The starting design was a 75-residue minibinder whose two helices lay against large ribosomal subunit protein uL10 from Cytophaga hutchinsonii, mostly along the target's helical C-terminal region.

Target sequence: MTKEEKAIIIQEVAQKIAGAATFYITDGSGMTVDQVNKFRKLCFSKGVEYKVVKNSLIKKALQQLNIDHTALNGAALKGASGLMFSDTANVPAKLLKQFHKGGVAKPEFKGASVFADFYVGKDKLDALASIKSKEELIGDIIALLQAPAQRVIGGLTNESRVFAEQA

Starting binder sequence: MSEVEKRRIRRTTRRLNQISQDAIDDLKRSMEEGEVTSIEGLKAKVESLHREVERKVGEAAREEIAIFARELAAQ

This is the structural model for those sequences.
């Protein structure tokens, strides 16, 4: 691979990372062509882009974006990696779990970046599958912050009625 | 319900809703200014804001109940 070809890939990966809400890093080593094709079809059906990239090029793309990727270097960015890009934080995790239920252990989850946080190790996959979208989380937070006031406001009419009865 | 009671309920409702809105605005500003950039940071900010909202709402409610009770006793 020429220096020019590597630069093109680095730029493409950097653009995808900058444009996506999340990316996942997987190990697809040992998958048959048929397994890879089935996985690609599943990714496409869920709006997830899957791209196999050498870890050195992934690291250079992260460096180009000034992203501190120290948490990923020792575990997730070893060997060749499959990148999954998605605008929805939990979709790639659900997709991986669904594919594994079909009896194929690969691609194996290595790590992910979600909302600028890094999740490393296969024990994080279940948590990622349950993570809410940014929009869903903000909506839940707004409701949470409104709840104390709503509870008291509802009680104001009851307390006024109780005071009137006691008098 | 008397017009005086209706005005007090409206005032109290506005006051309590403003407490929640102030917390929501604080969260939005913190996210826009880059003070909150991670899910862990977001959870910590929300826990702090929720605790503050509960405290302020409770304080405001006790103040309004005390005023109403004093006026009722003066009748």
């Amino acid at each position: 691979m020429t220096k020019e070809e590597k630069a093109i890939i680095i730029q493409e990966v950097a653009q995808k990372i900058a444009g996506a809400a999340t990316f996942y890093i997987t190990d697809g080593s040992g998958m048959t062509v048929d397994q890879v094709n089935k996985f690609r079809k599943l990714c496409f059906s869920k709006g997830v882009e899957y791209k196999v990239v050498k870890n050195s090029l992934i690291k250079k793309a992260l460096q180009q974006l000034n992203i501190d990727h120290t948490a990923l270097n020792g575990a997730a960015l070893k060997g060749a990696s499959g990148l999954m890009f998605s605008d929805t934080a939990n979709v790639p995790a659900k997709l991986l779990k669904q594919f594994h239920k079909g009896g194929v252990a690969k691609p194996e989850f290595k790590g992910a970046s979600v909302f600028a946080d890094f999740y490393v190790g296969k024990d994080k996959l279940d948590a990622l599958a349950s993570i809410k979208s940014k929009e869903e989380l903000i909506g839940d937070i707004i409701a949470l912050l409104q709840a104390p006031a709503q509870r008291v406001i509802g009680g104001l009419t009851n307390e006024s009625r109780v005071f009137a009865e006691q008098a | 319900m008397s017009e005086v009671e209706k005005r007090r309920i409206r005032r109290t409702t506005r006051r309590l809703n403003q407490i929640s809105q102030d917390a929501i605005d604080d969260l939005k500003r913190s996210m826009e200014e880059g003070e909150v950039t991670s899910i862990e940071g977001l959870k910590a900010k929300v826990e702090s804001l929720h605790r503050e909202v509960e405290r302020k709402v409770g304080e405001a409610a006790r103040e309004e109940i005390a005023i109403f009770a004093r006026e009722l006793a003066a009748q």

On the binder's first helix, T12, T13 and L16 covered target V152, I153 and L156, while S20 hydrogen-bonded to the backbone of target L145. Binder I24 and M31 continued the contact toward target I142 and I138. The second helix began with I39 beside target F115 and D117, then ran back along a largely hydrophobic stretch of the target, from L137 and I141 past P148 to F163. All structures and binding changes here were computed by modelling each variant's interface, not measured.

Round 1 made three substitutions in the binder: K to F at position 28, I to R at position 39 and V to G at position 46. K28, on the first helix, had no stable partner. On the second, I39 rested on target F115 and hydrogen-bonded through its backbone to D117, and V46 lay against target I141. The variant was predicted to enhance affinity and became the incumbent.

F28 now covered target I138 and I142. R39 kept the old contacts, reached target I131 and L137, and added hydrogen bonds to the backbones of F115 and K132. G46 only grazed the target, but binder L27 settled onto target I141, and binder E40 made a backbone hydrogen bond to target D117. Burying an aromatic ring against aliphatic side chains plausibly helped, although no one substitution could be given the credit.

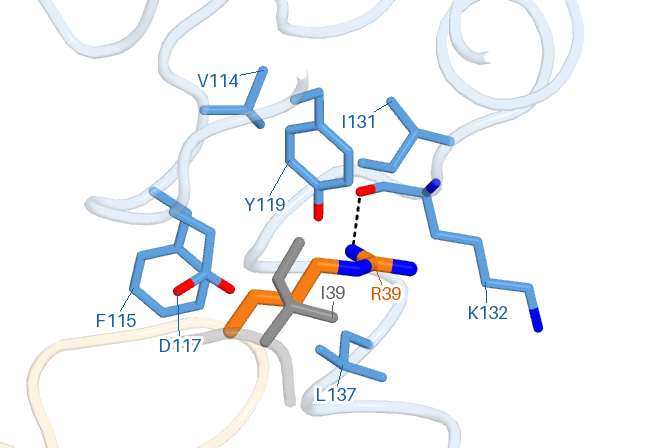
I to R at binder position 39, with the old side chain gray, the new one orange and target residues including F115, D117, I131, K132 and L137 blue. Only one of the repeated predictions is pictured each time, with dashes for its possible hydrogen bonds; the discussion ignores those that don't recur across predictions.

Round 2 changed K to I at position 43, where the second-helix lysine leaned on target L137. Predicted binding was, tentatively, unchanged, and the incumbent stayed. Isoleucine met the same leucine, so the aliphatic part of the lysine had probably been doing much the same job.

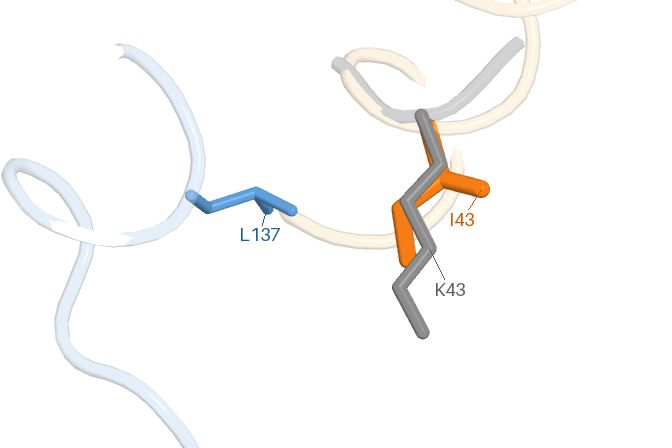
K to I at binder position 43, beside target L137.

In round 3 the substitution was R to Y at position 8, a first-helix site that brushed target L156 and F163. With this change, the model suggested, binding was likely to be comparable, and it was not kept. The tyrosine lay against target L156 and S160, and binder E5 gained a hydrogen bond to that serine. However, binder R39 lost its backbone pairing with target F115, and binder V57 left target V152, so gains and losses may have cancelled.

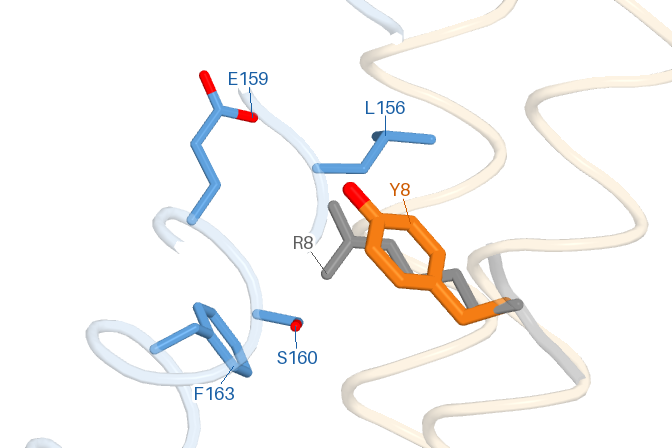
R to Y at binder position 8, with target L156, E159, S160 and F163.

Round 4 reversed a charge on the same helix, E to R at position 5, where the glutamate only just reached target S160. Incorporating it was not expected to alter affinity, and the incumbent remained. The arginine found no lasting partner, consistent with a peripheral site where charge mattered little.

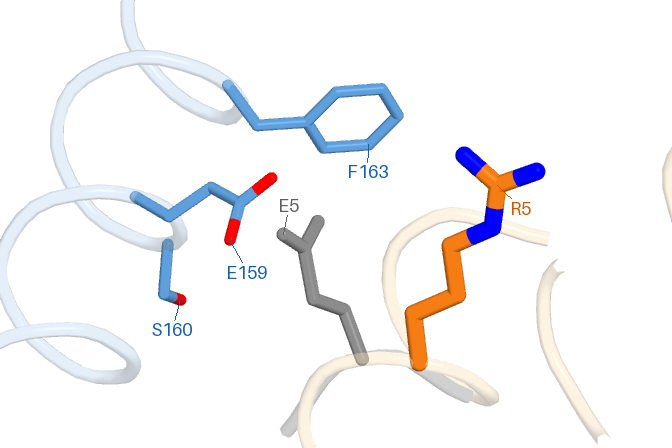
E to R at binder position 5, near target E159, S160 and F163.

Round 5 moved to the loop between the binder's helices, with S to K at position 38. The serine had skimmed target F115, A116 and D117. The variant kept its predicted affinity and was not adopted. Lysine skimmed the same residues, and although binder R39 lost its backbone pairing with target F115, that carried no evident cost.

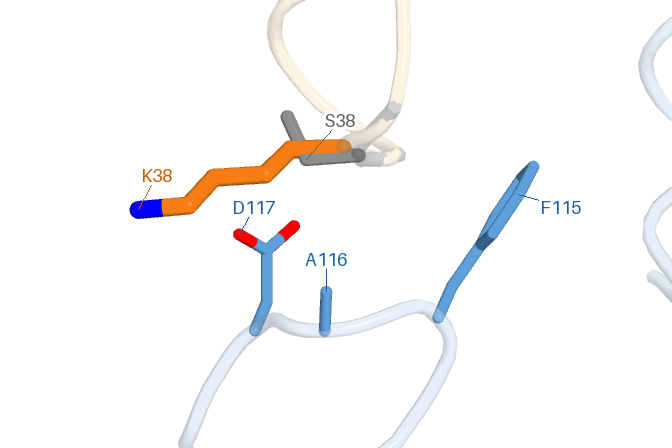
S to K at binder position 38, alongside target F115, A116 and D117.

Round 6 combined T to M at position 12, S to V at position 38 and K to S at position 43. T12 had sat on target L156, S38 lightly against target F115 through D117, and K43 on target L137. Where these were made together, computed affinity fell, and the incumbent stood.

M12 still met target L156, but V38 only grazed target K134 and S43 had no stable contact. Binder I24 and M31 came away from target Q146 and I138, and binder R39 lost its backbone pairing while gaining a salt bridge to target D117. Reduced packing at this end of the interface seemed a reasonable explanation, though the substitutions could not be separated.

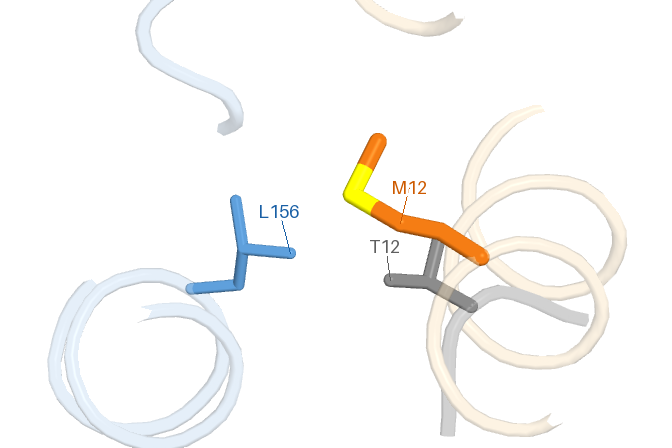
T to M at binder position 12, against target L156.

Round 7 tried R to M at position 39. The arginine had lain against target F115, I131 and L137, with hydrogen bonds to F115, D117 and K132. The prediction classed the variant as affinity-preserving, and arginine was retained. Methionine fitted against target F115, K134 and L137 without those hydrogen bonds, suggesting that a long, flexible nonpolar chain could fill the site about as well.

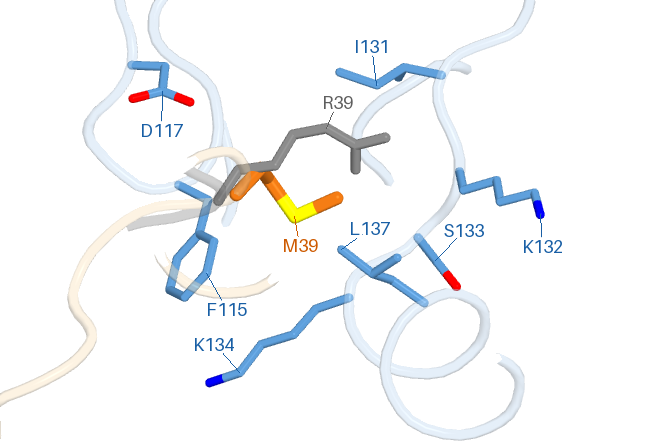
R to M at binder position 39, among target residues including F115, I131, K134 and L137.

Round 8 changed E to S at position 40, near the start of the second helix. The glutamate's backbone had hydrogen-bonded to target D117, leaving the two carboxylates close together. Predicted binding after this substitution was greatly improved, and the variant became the incumbent.

Serine kept the backbone bond and added a side-chain hydrogen bond to target D117. Binder R39 exchanged its own backbone bond to that aspartate for packing against it, while binder S38 and M1 gained contacts with target A116 and S160, respectively. The likely reason for the gain was that a repelling charge had given way to a small hydroxyl, well placed to donate to the carboxylate.

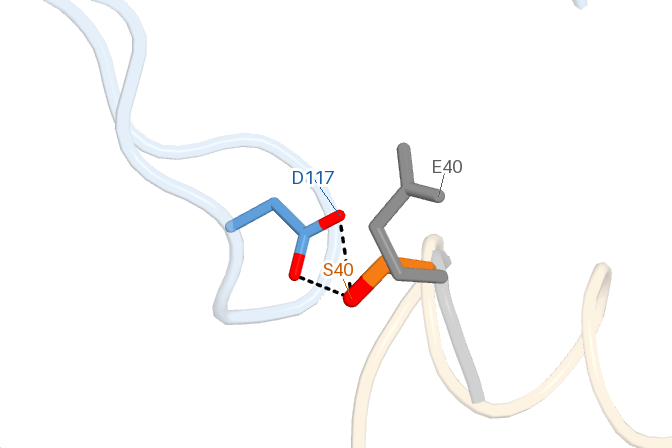
E to S at binder position 40, next to target D117.

Round 9 brought together T to I at position 12, S to K at position 40 and K to W at position 43. The old residues had engaged target L156, D117 and L137, respectively. With all three made, modelled binding was likely to be poorer, so none was carried forward.

I12 stayed on target L156, and W43 spanned target L137 and I141. K40 kept the backbone bond to target D117 but lacked the serine's side-chain bond. Binder R8 also lost a salt bridge to target E159, and binder R39 left target L137. Losing the hydroxyl may have mattered, as may crowding by the tryptophan.

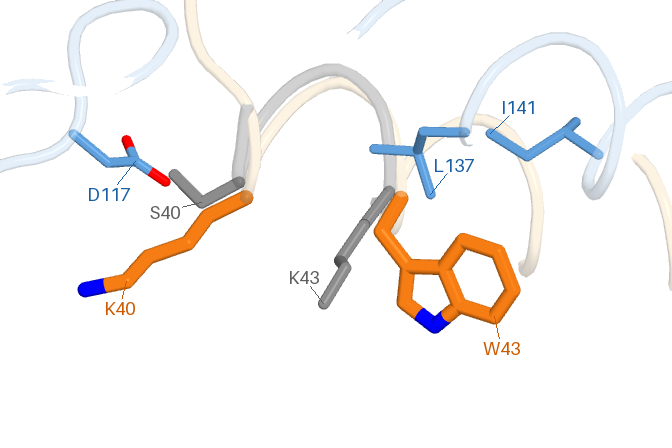
K to W at binder position 43 and S to K at position 40, with target D117, L137 and I141.

Round 10 substituted T to Q at position 37, a loop residue in glancing contact with target F115 and A116. Incorporating glutamine left predicted affinity about where it was, and the incumbent held. The new side chain was just as loosely engaged, which probably explained the indifference. Binder M1 left target S160 without apparent penalty.

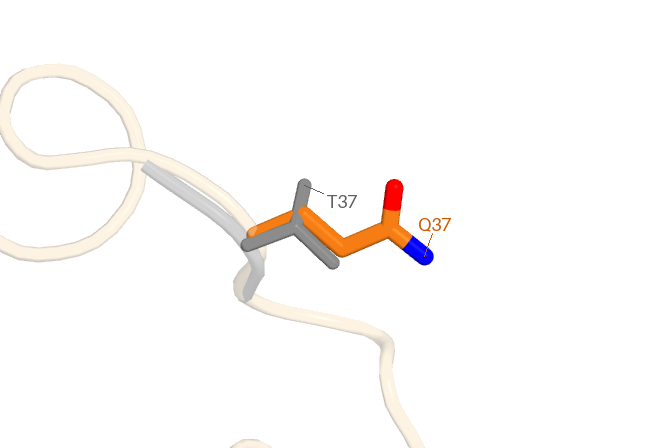
T to Q at binder position 37, with no target residue near enough to be drawn.

Round 11 altered both helices, with L to Y at position 16, G to L at position 46 and V to A at position 57. L16 had nestled among target A149, V152 and I153, G46 had grazed target I141 and L145, and V57 had covered target P148 and A149. This variant lost a great deal of predicted affinity and was set aside.

Y16 kept the same neighbours and L46 lay against target I141, L144 and L145, but A57 no longer made stable contact. Binder L27 and H50 lost target I141 and L144, while binder E54 gained a salt bridge to target R151. The larger residues may have wedged a close-fitting surface apart while alanine left a gap, but their individual shares were unresolved.

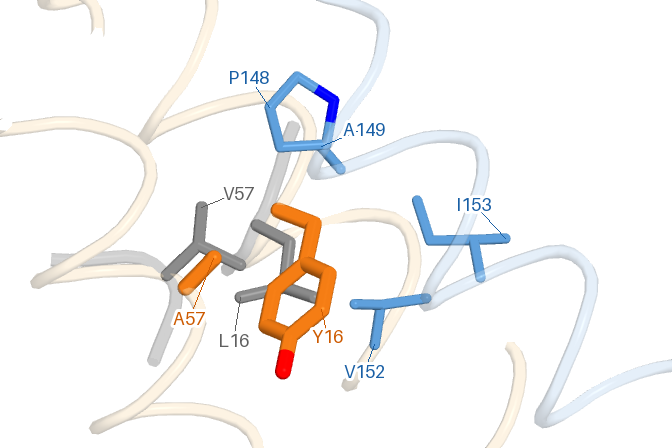
L to Y at binder position 16 and V to A at position 57, around target P148, A149, V152 and I153.

Round 12 comprised A to E at position 23, T to D at position 37 and S to N at position 40. A23, on the first helix, had sat against target L145, T37 had brushed target F115 and A116, and S40 had bonded to target D117. With these in place, computed affinity dropped, and the incumbent stayed.

N40 preserved the hydrogen bonding to the aspartate, but E23 scarcely met target L145, and binder S38 and M1 lost their contacts. A carboxylate facing leucine was a plausible liability, though the added loop charge or the larger residue at position 40 could also have contributed.

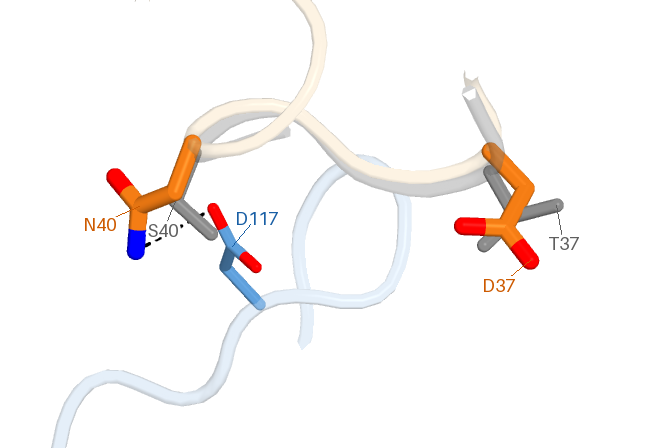
S to N at binder position 40 and T to D at position 37, with target D117.

Round 13 made S to R at position 40 alone, replacing the hydroxyl bonded to target D117. The substitution was predicted to lower affinity and was not kept. Arginine retained the backbone bond and formed a salt bridge with the aspartate, and distant contacts appeared with target L156 and F163. Opposite charge was evidently not enough: the serine's short hydrogen bond probably suited this spot better than an ion pair on a long, mobile chain.

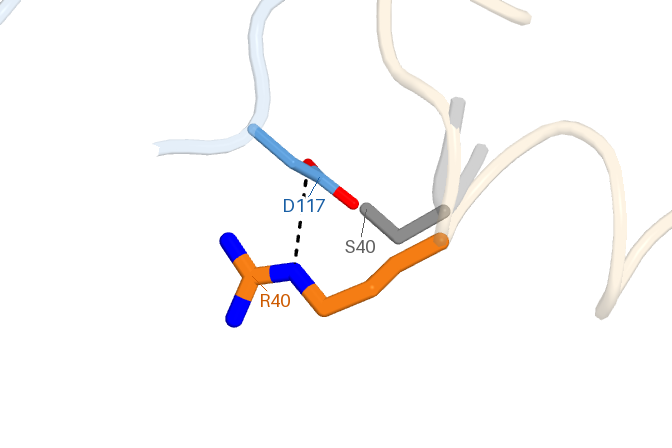
S to R at binder position 40, beside target D117.

Round 14 changed R to F at position 39, where the arginine contacted target F115, D117, I131 and L137 and bonded to the backbones of F115 and K132. Predicted binding was, tentatively, reduced, leaving the incumbent in place. The ring touched a broad patch of the target, including V114, F115, I131 and L137, but the hydrogen bonds disappeared and binder S38 left target A116. Methionine had shed those bonds without penalty in the earlier incumbent, so the ring's bulk and rigidity seemed the likelier cause.

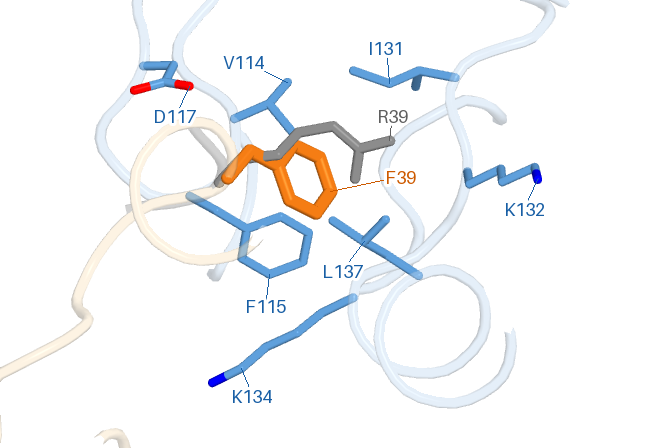
R to F at binder position 39, among target residues including V114, F115, I131, K134 and L137.

Round 15 joined S to R at position 40 with S to R at position 48 and A to V at position 61, all on the second helix. S40 had bonded to target D117, S48 had no regular partner, and A61 lightly touched target V152. With this combination, binding was expected to be poorer, and the incumbent was retained. R40 again formed its salt bridge, R48 stayed unengaged, and V61 met target V152, while binder V57 lost target A149. Arginine at position 40 had been unfavorable alone and could have accounted for the result.

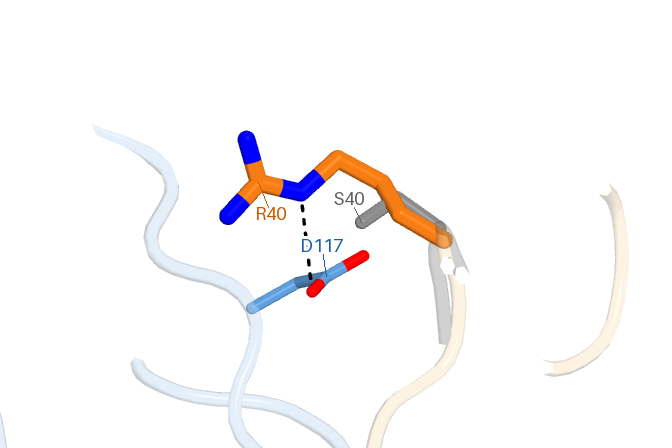
S to R at binder position 40, shown with target D117.

The best design overall was the incumbent from round 8, predicted to bind far better than the start. It carried K to F at position 28, I to R at position 39, E to S at position 40 and V to G at position 46.

Final binder sequence: MSEVEKRRIRRTTRRLNQISQDAIDDLFRSMEEGEVTSRSGLKAKGESLHREVERKVGEAAREEIAIFARELAAQ

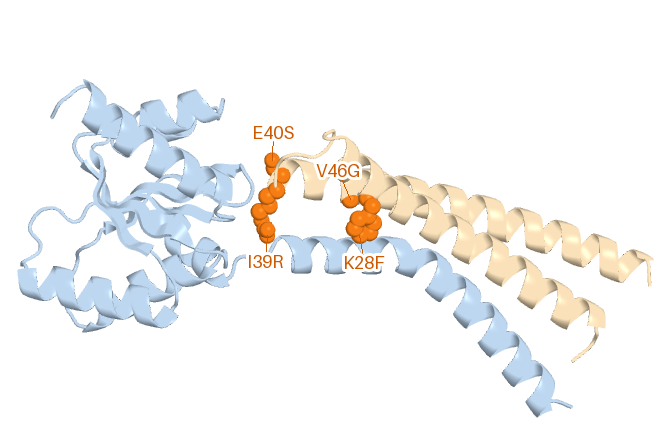
The whole final complex, with the target pale blue, the binder pale orange and the side chains that differ from the start as orange spheres.

Taken together, the predictions favored a close nonpolar fit along the target's helical surface from L137 to L156. Binder L16, A23, I24, L27, F28, M31, L42, L49, V53 and V57 supplied most of it, with S20 bonding to the target backbone. Combinations that enlarged positions 16 and 46 while trimming 57, or that put a charge at 23, fared worse, although those effects were never isolated. The single substitutions at binder positions 5, 8, 37, 38 and 43 made little difference.

The clearest preferences lay at the start of the binder's second helix. At position 39 the predictions favored a long, flexible side chain, arginine or methionine, against target F115 and L137, and disfavored phenylalanine. At position 40 they favored serine, a small neutral hydrogen-bond donor facing target D117, and argued against both an acidic residue and a long basic one.